Substitutions in a minibinder against a CCA tRNA nucleotidyltransferase

The target, a Silicimonas sp. CCA tRNA nucleotidyltransferase (possibly just one domain): MILPGSEDYAVAPLVHLEAELGVTPDAMRRLAVLGGKHLRSRLRLSRKQTEKLKAIRSATELTGEEAGYRYGWEIVRDAILVRAATLGTPVDLKELQSAQAAATRVFPLSAADLMPGLQGPALGAALKDLEQHWIDSHFQLKLSELLALASKDR

The 66-residue starting binder: MRRISRNITKDEAAKFLLALLSEDPDYFSEGSEEFKELFKENGVSPDSGEYDQELISELVSFLEDN

Predicted complex (target, then binder):
Amino acid sequence: MILPGSEDYAVAPLVHLEAELGVTPDAMRRLAVLGGKHLRSRLRLSRKQTEKLKAIRSATELTGEEAGYRYGWEIVRDAILVRAATLGTPVDLKELQSAQAAATRVFPLSAADLMPGLQGPALGAALKDLEQHWIDSHFQLKLSELLALASKDR
Amino acid sequence: MRRISRNITKDEAAKFLLALLSEDPDYFSEGSEEFKELFKENGVSPDSGEYDQELISELVSFLEDN
């Protein structure tokens, strides 16, 4: 049977990119470019393997900076390689470098900074929104600027 | 290019696909002798580094075929 929508063609380009960058082989990175509705269940992946595969695929939907911050270096490196292989493009080394730097960033604002003015679900929503603004600023917004955004009056 | 025999089990095919993807020889050790001969005759090994796209496609197709 021919498997329409299979992405096994992207594995060879991915292997090429790995070699060019000196990245060691990895089954979950390479599996991320393979499609197939039944393939994952047939492979009987462990929970750790399944979580890694899911993280790589999710990270491909984000910018390198956002994925680096949210998923860490190993995952975002894999995601950038997977995306480049799937699109048939070279790896953008500047994106790779900025993603690696993003993986070391720590969001400077905490729940304590917003309490007691915000509580419960509103507090969680504000934290997520401010985090997204900080990511979108390329991590340039400082704590005082984030607090000003939260208050509108600052 | 050699084709995967329908004599192998789904579990054997899964291990060989993971071996090819990881380039990890530990996955080779438990395959059927027929499947090991296919790898050997095609010159595919973790140490060679050469990638056999048609073999990967055949393994994927076999695994997807229920």

The site is mostly helical, with hydrophobic target residues (V11, A12, V15, A27, L31, L34, L39, L43, L45) alongside the arginines R30, R42 and R44. The binder meets it with helices 1 and 3 and two loops. All structures and binding changes here come from computation, not experiment. Each variant is compared with the parent sequence, meaning the best design so far.

The first variant combines E23N, Y27Q and I56V, and is predicted to leave binding about the same. Loop residue 23 still rests on target P25 but loses its salt bridge to target R30, suggesting that this charge pair is dispensable. Q27 has no stable contact, and V56 only grazes target L34.

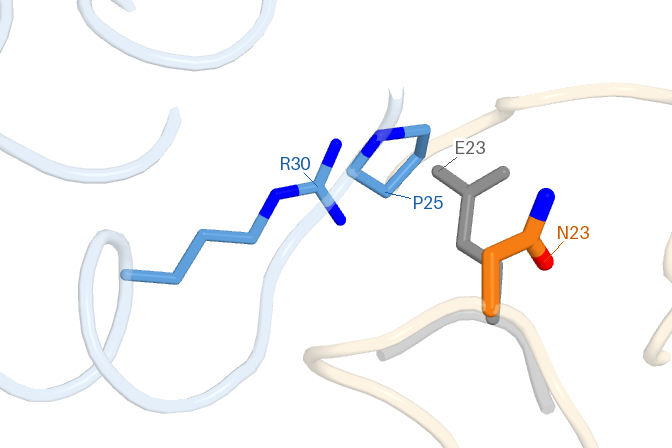
E23N near target P25 and R30, with the old side chain gray, the new one orange and target residues blue. Throughout, dashed lines are the polar contacts of just the one model drawn; the discussion ignores those that don't recur across predictions.

L17V, E23G and S57D together are expected to reduce affinity. V17 in helix 1 gains packing on target L43, but G23 gives up both target P25 and R30, and D57 loses a faint contact with target D8. Glycine may loosen the loop, though the substitutions cannot be separated.

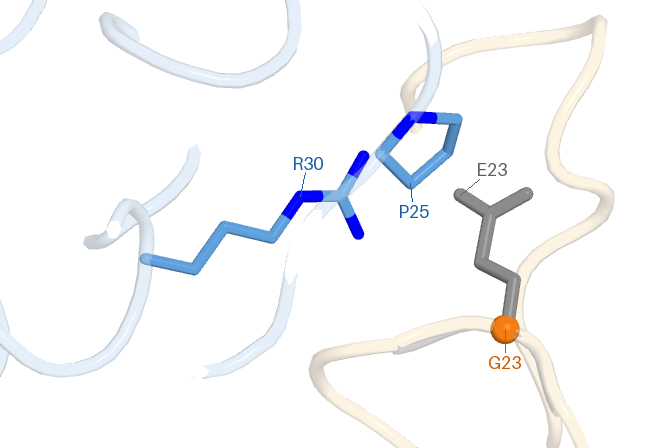
E23G beside target P25 and R30.

With L18Y, Y51E and L63A, binding is predicted to weaken sharply. No reliable bound structure emerges. In the parent, L18 lies against target L43 and L45, Y51 against V11 and V15, and L63 against L39 and R42, so adding polarity or removing bulk plausibly disrupts several greasy contacts at once.

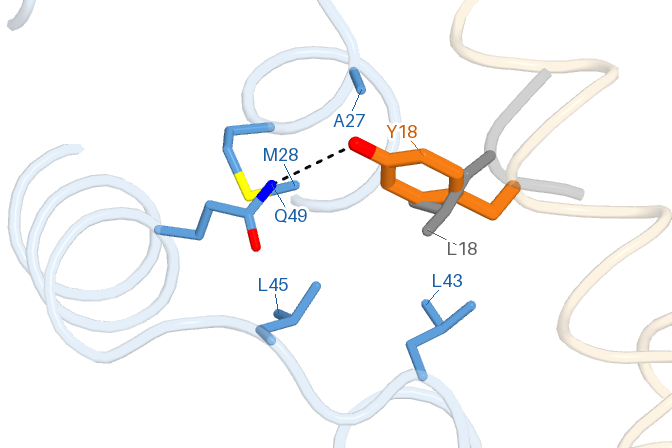
L18Y among target A27, M28, L43, L45 and Q49.

L21I alone is expected to reduce affinity severely, and the binder can no longer be placed with confidence. L21, in helix 1, nestles among target A27, R30, L31 and L34 and makes a backbone hydrogen bond to R30. Isoleucine is just as hydrophobic but branches nearer the backbone, so shape probably matters here.

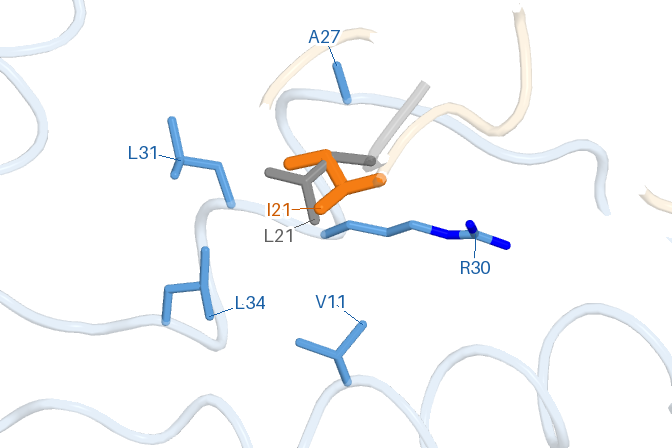
L21I with target V11, A27, R30, L31 and L34.

I56W is also predicted to weaken binding greatly, leaving the binding mode uncertain. I56 in helix 3 has no persistent target contact, so lost contacts do not explain this. The large indole may crowd the interface or the binder's own core.

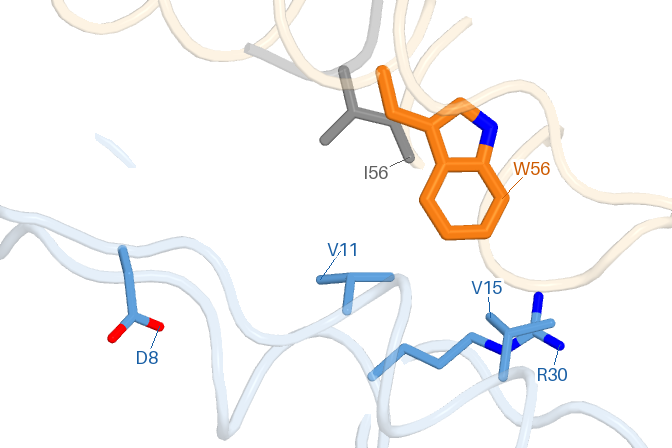
I56W near target D8, V11, V15 and R30.

Pairing E23S with L63I has little effect on expected affinity. S23 trades the salt bridge to target R30 for a hydrogen bond, and I63 keeps the packing on target L39 and R42. Position 63 seems more tolerant of branching than position 21.

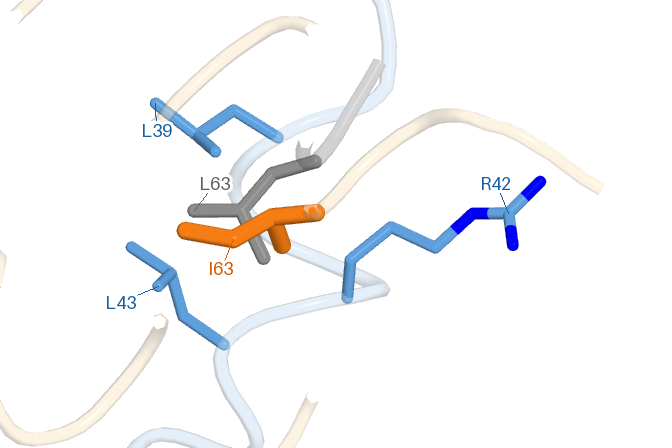
L63I against target L39, R42 and L43.

L21Q brings a large predicted loss of binding, with no dependable model of the complex. Glutamine would put a polar amide into the largely nonpolar pocket of target A27, L31 and L34. Taken with L21I, this suggests the pocket needs both leucine's shape and its hydrophobicity.

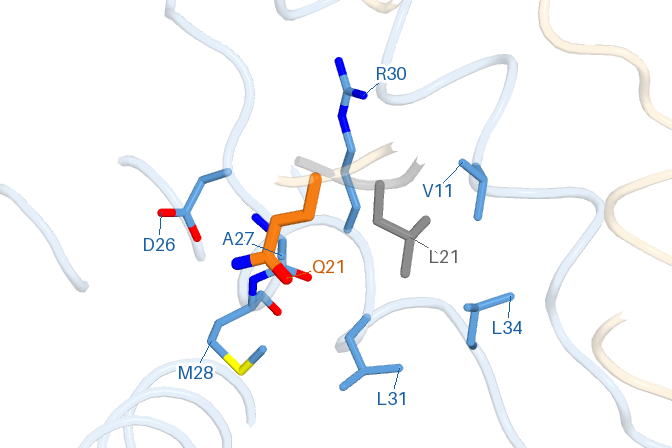
L21Q overlaid on the earlier design's pose, near target A27, R30, L31 and L34.

E23V, Y51Q and Q53V are jointly predicted to weaken binding. V53 replaces hydrogen bonds to the backbone of target D8 and A12 with packing on V11, A12 and V15. That apparently fails to compensate as Q51 lets go of target V11 and V15 and V23 loses the salt bridge to R30.

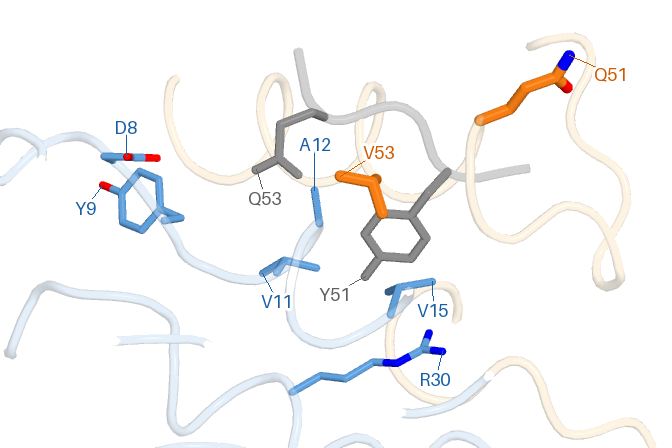
Q53V and Y51Q near target D8, V11, A12 and V15.

Affinity is expected to fall with L18F. The ring keeps target L43 and L45 and also reaches A27 and M28, so this variant touches more of the target yet fares worse. The space may simply suit leucine better than a rigid aromatic.

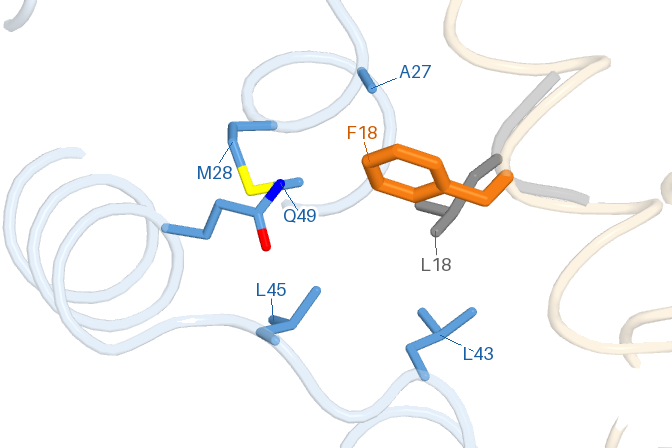
L18F among target A27, M28, L43 and L45.

D11Y leaves predicted binding roughly unchanged. The salt bridge from helix 1 to target R44 gives way to a glancing tyrosine contact. Exposed ion pairs compete with water, which may be why this one appears to be worth little.

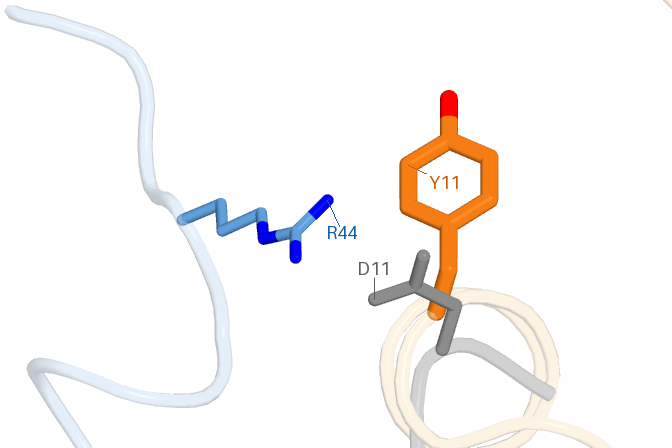
D11Y beside target R44.

D24P with F39M is predicted to strengthen binding, and this variant becomes the parent. P24 only brushes target P25, and M39 in helix 2 stays off the target. The changes lie nearby: binder P25 now packs on target V15, Y51 hydrogen-bonds to target R30, and E23 swaps its salt bridge for a backbone hydrogen bond to that arginine. Proline may preorganize the loop, but either substitution could be responsible.

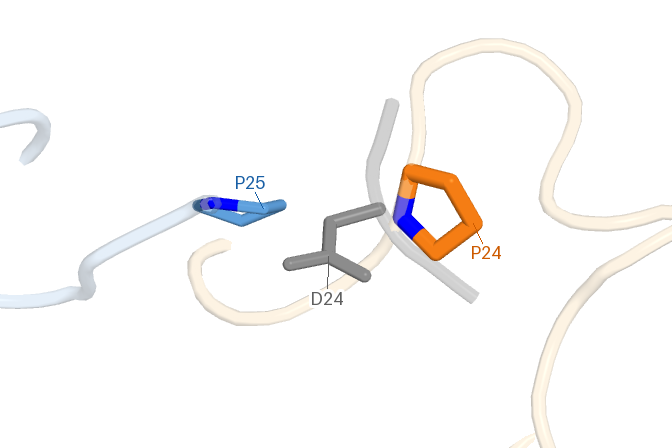
D24P near target P25, with the old binder overlaid on the new pose.

F16A is expected to reduce affinity. Neither side chain at this helix 1 position engages the target, yet binder Y51 loses its bond to target R30, I56 its packing on V11, and E64 its packing on H38. F16 likely supports the fold that positions them.

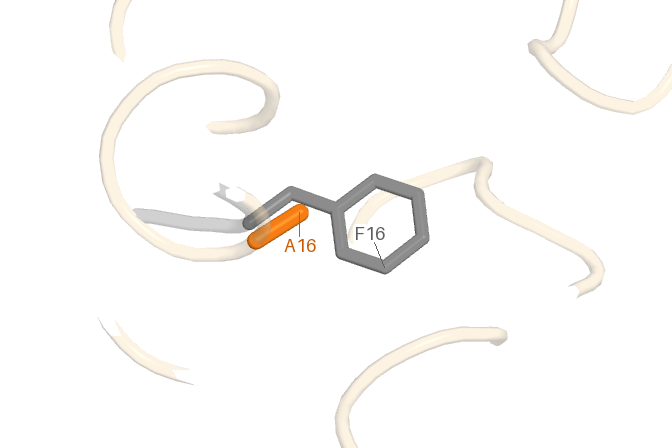
F16A, with no target residue close enough to draw.

Combining F35L and Q53L is predicted to weaken binding. Position 35 in helix 2 stays clear of the target. Q53 has no lasting contact in this parent, L53 merely skims target D8, and binder I56 slips off target V11. A smaller residue at 35 may disturb internal packing.

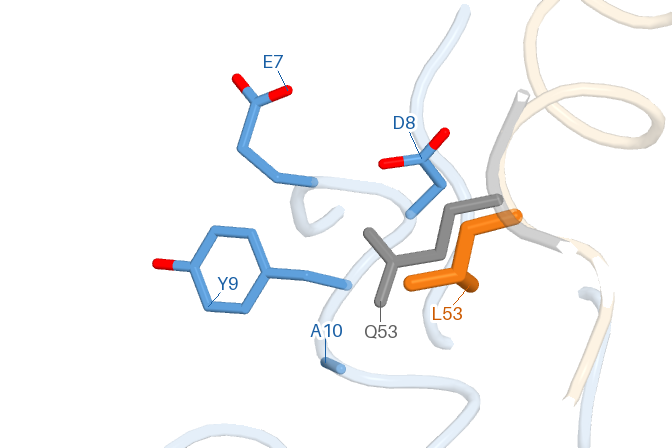
Q53L near target E7, D8, Y9 and A10.

N42L, D47P and Q53L are expected to enhance affinity, and all three are carried forward. This time L53 packs on target A12, a good match for a nonpolar side chain. Binder L42 in helix 2 and P47 in the next loop do not engage the target and may act through the fold. Since Q53L also appears in the previous variant, its companions seem to matter.

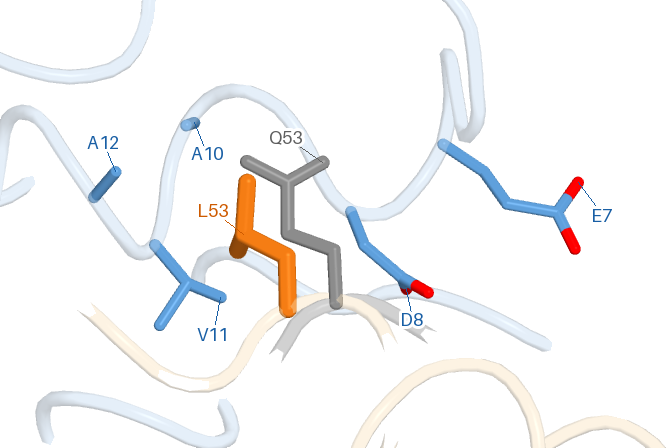
Q53L near target D8, A10, V11 and A12.

For D11Q, P24I and Y51D, the prediction is much weaker binding. Q11 loses the salt bridge to target R44, I24 removes the loop proline, and D51 abandons target V11 and V15. Given that D11Y is tolerated, the latter two are the likelier causes, and aspartate is a poor partner for valines.

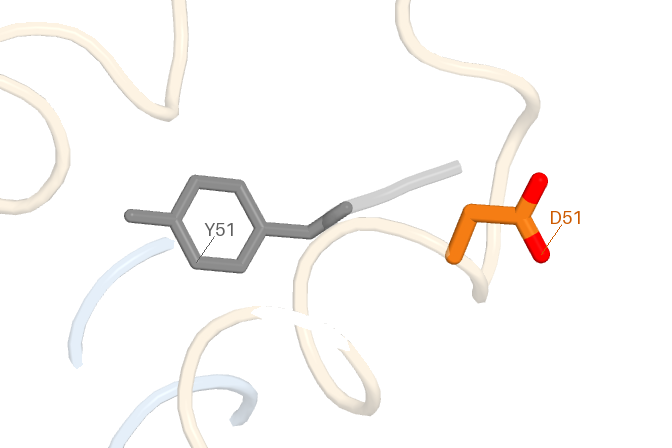
Y51D, with the old binder overlaid on the new pose and no target residue close enough to draw.

P25A in the binder is predicted to strengthen binding and joins the parent sequence. The contacts do not explain the gain: packing on target V15 dwindles to light contact with V15 and R30, while Y51 leaves target V11 and S57 loses a hydrogen bond to target D8. Perhaps the loop settles more easily without consecutive prolines.

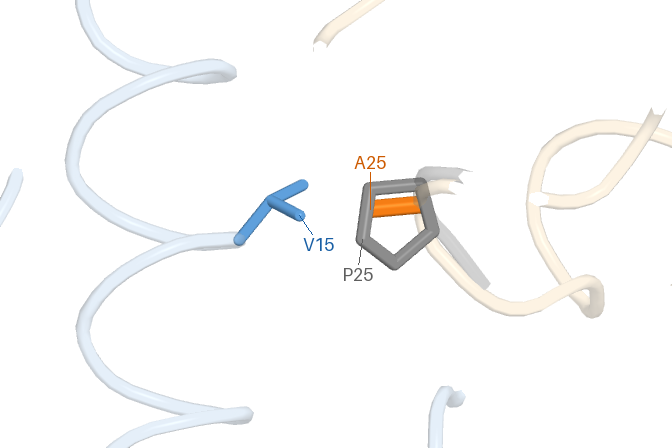
Binder P25A beside target V15.

A25E plus Y51Q is expected to reduce affinity. E25 packs on target V15, though its charge is ill suited to that surface. Y51, which in this parent lies on V15 and hydrogen-bonds to target H16, becomes a glutamine that scarcely reaches target A12.

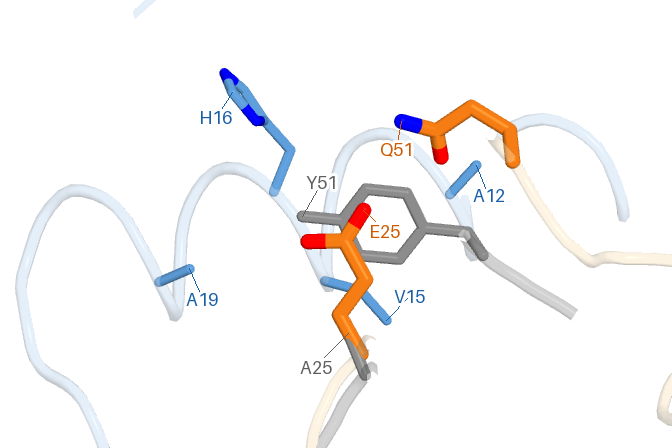
Y51Q and A25E near target A12, V15, H16 and A19.

E23V on its own is predicted to weaken binding. The backbone hydrogen bond to target R30 survives, so the contacts offer no explanation. Variants with asparagine or serine here hold level while those with glycine or valine do not, hinting that this loop position prefers a polar side chain.

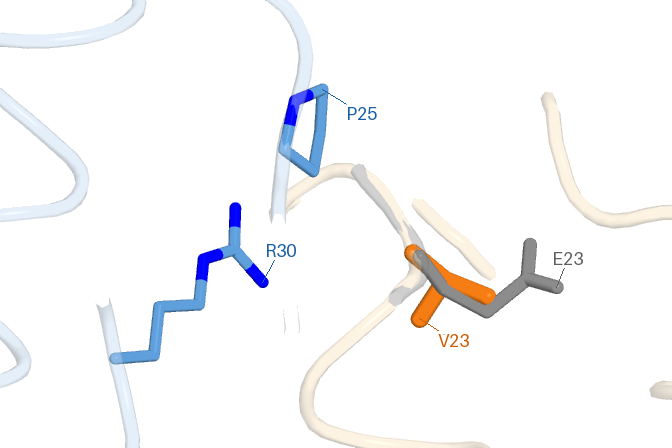
E23V near target P25 and R30.

The best design carries D24P, P25A, F39M, N42L, D47P and Q53L. It is predicted to bind far more strongly than the start, with a confidently modelled interface: MRRISRNITKDEAAKFLLALLSEPADYFSEGSEEFKELMKELGVSPPSGEYDLELISELVSFLEDN

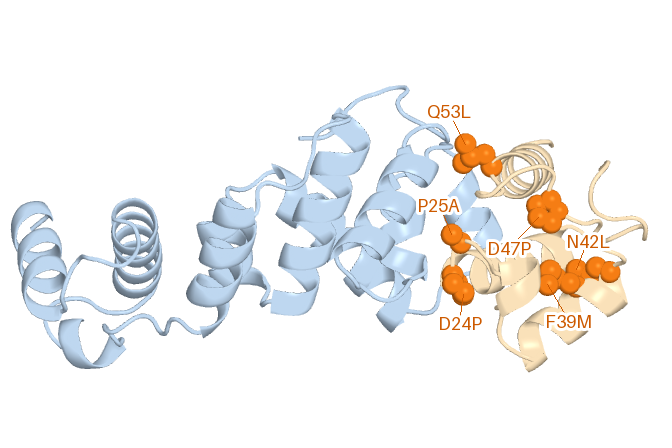
The final complex, with the target pale blue, the binder pale orange and changed side chains as orange spheres.

For this target, the predictions favor a hydrophobic face of closely fitting aliphatic residues. The clearest preferences are leucine at binder position 21, against target A27, R30, L31 and L34, and leucine at 18, against target L43 and L45, with binder A14 alongside. Helix 3 supplies L53 for target V11 and A12, I56 for L34, and V60, L63 and E64 around L39; isoleucine also appears acceptable at 63. Tyrosine at 51 covers target V15 and bonds to H16, and every variant replacing it fares worse, though always with other substitutions present.

In the binder's first loop, the predictions favor a polar residue at 23, followed by proline and alanine. Salt bridges to target R30 and R44 look optional. Avoid isoleucine or glutamine at 21, aromatics at 18, tryptophan at 56 and valine at 23, and keep F16, which seems to matter without touching the target.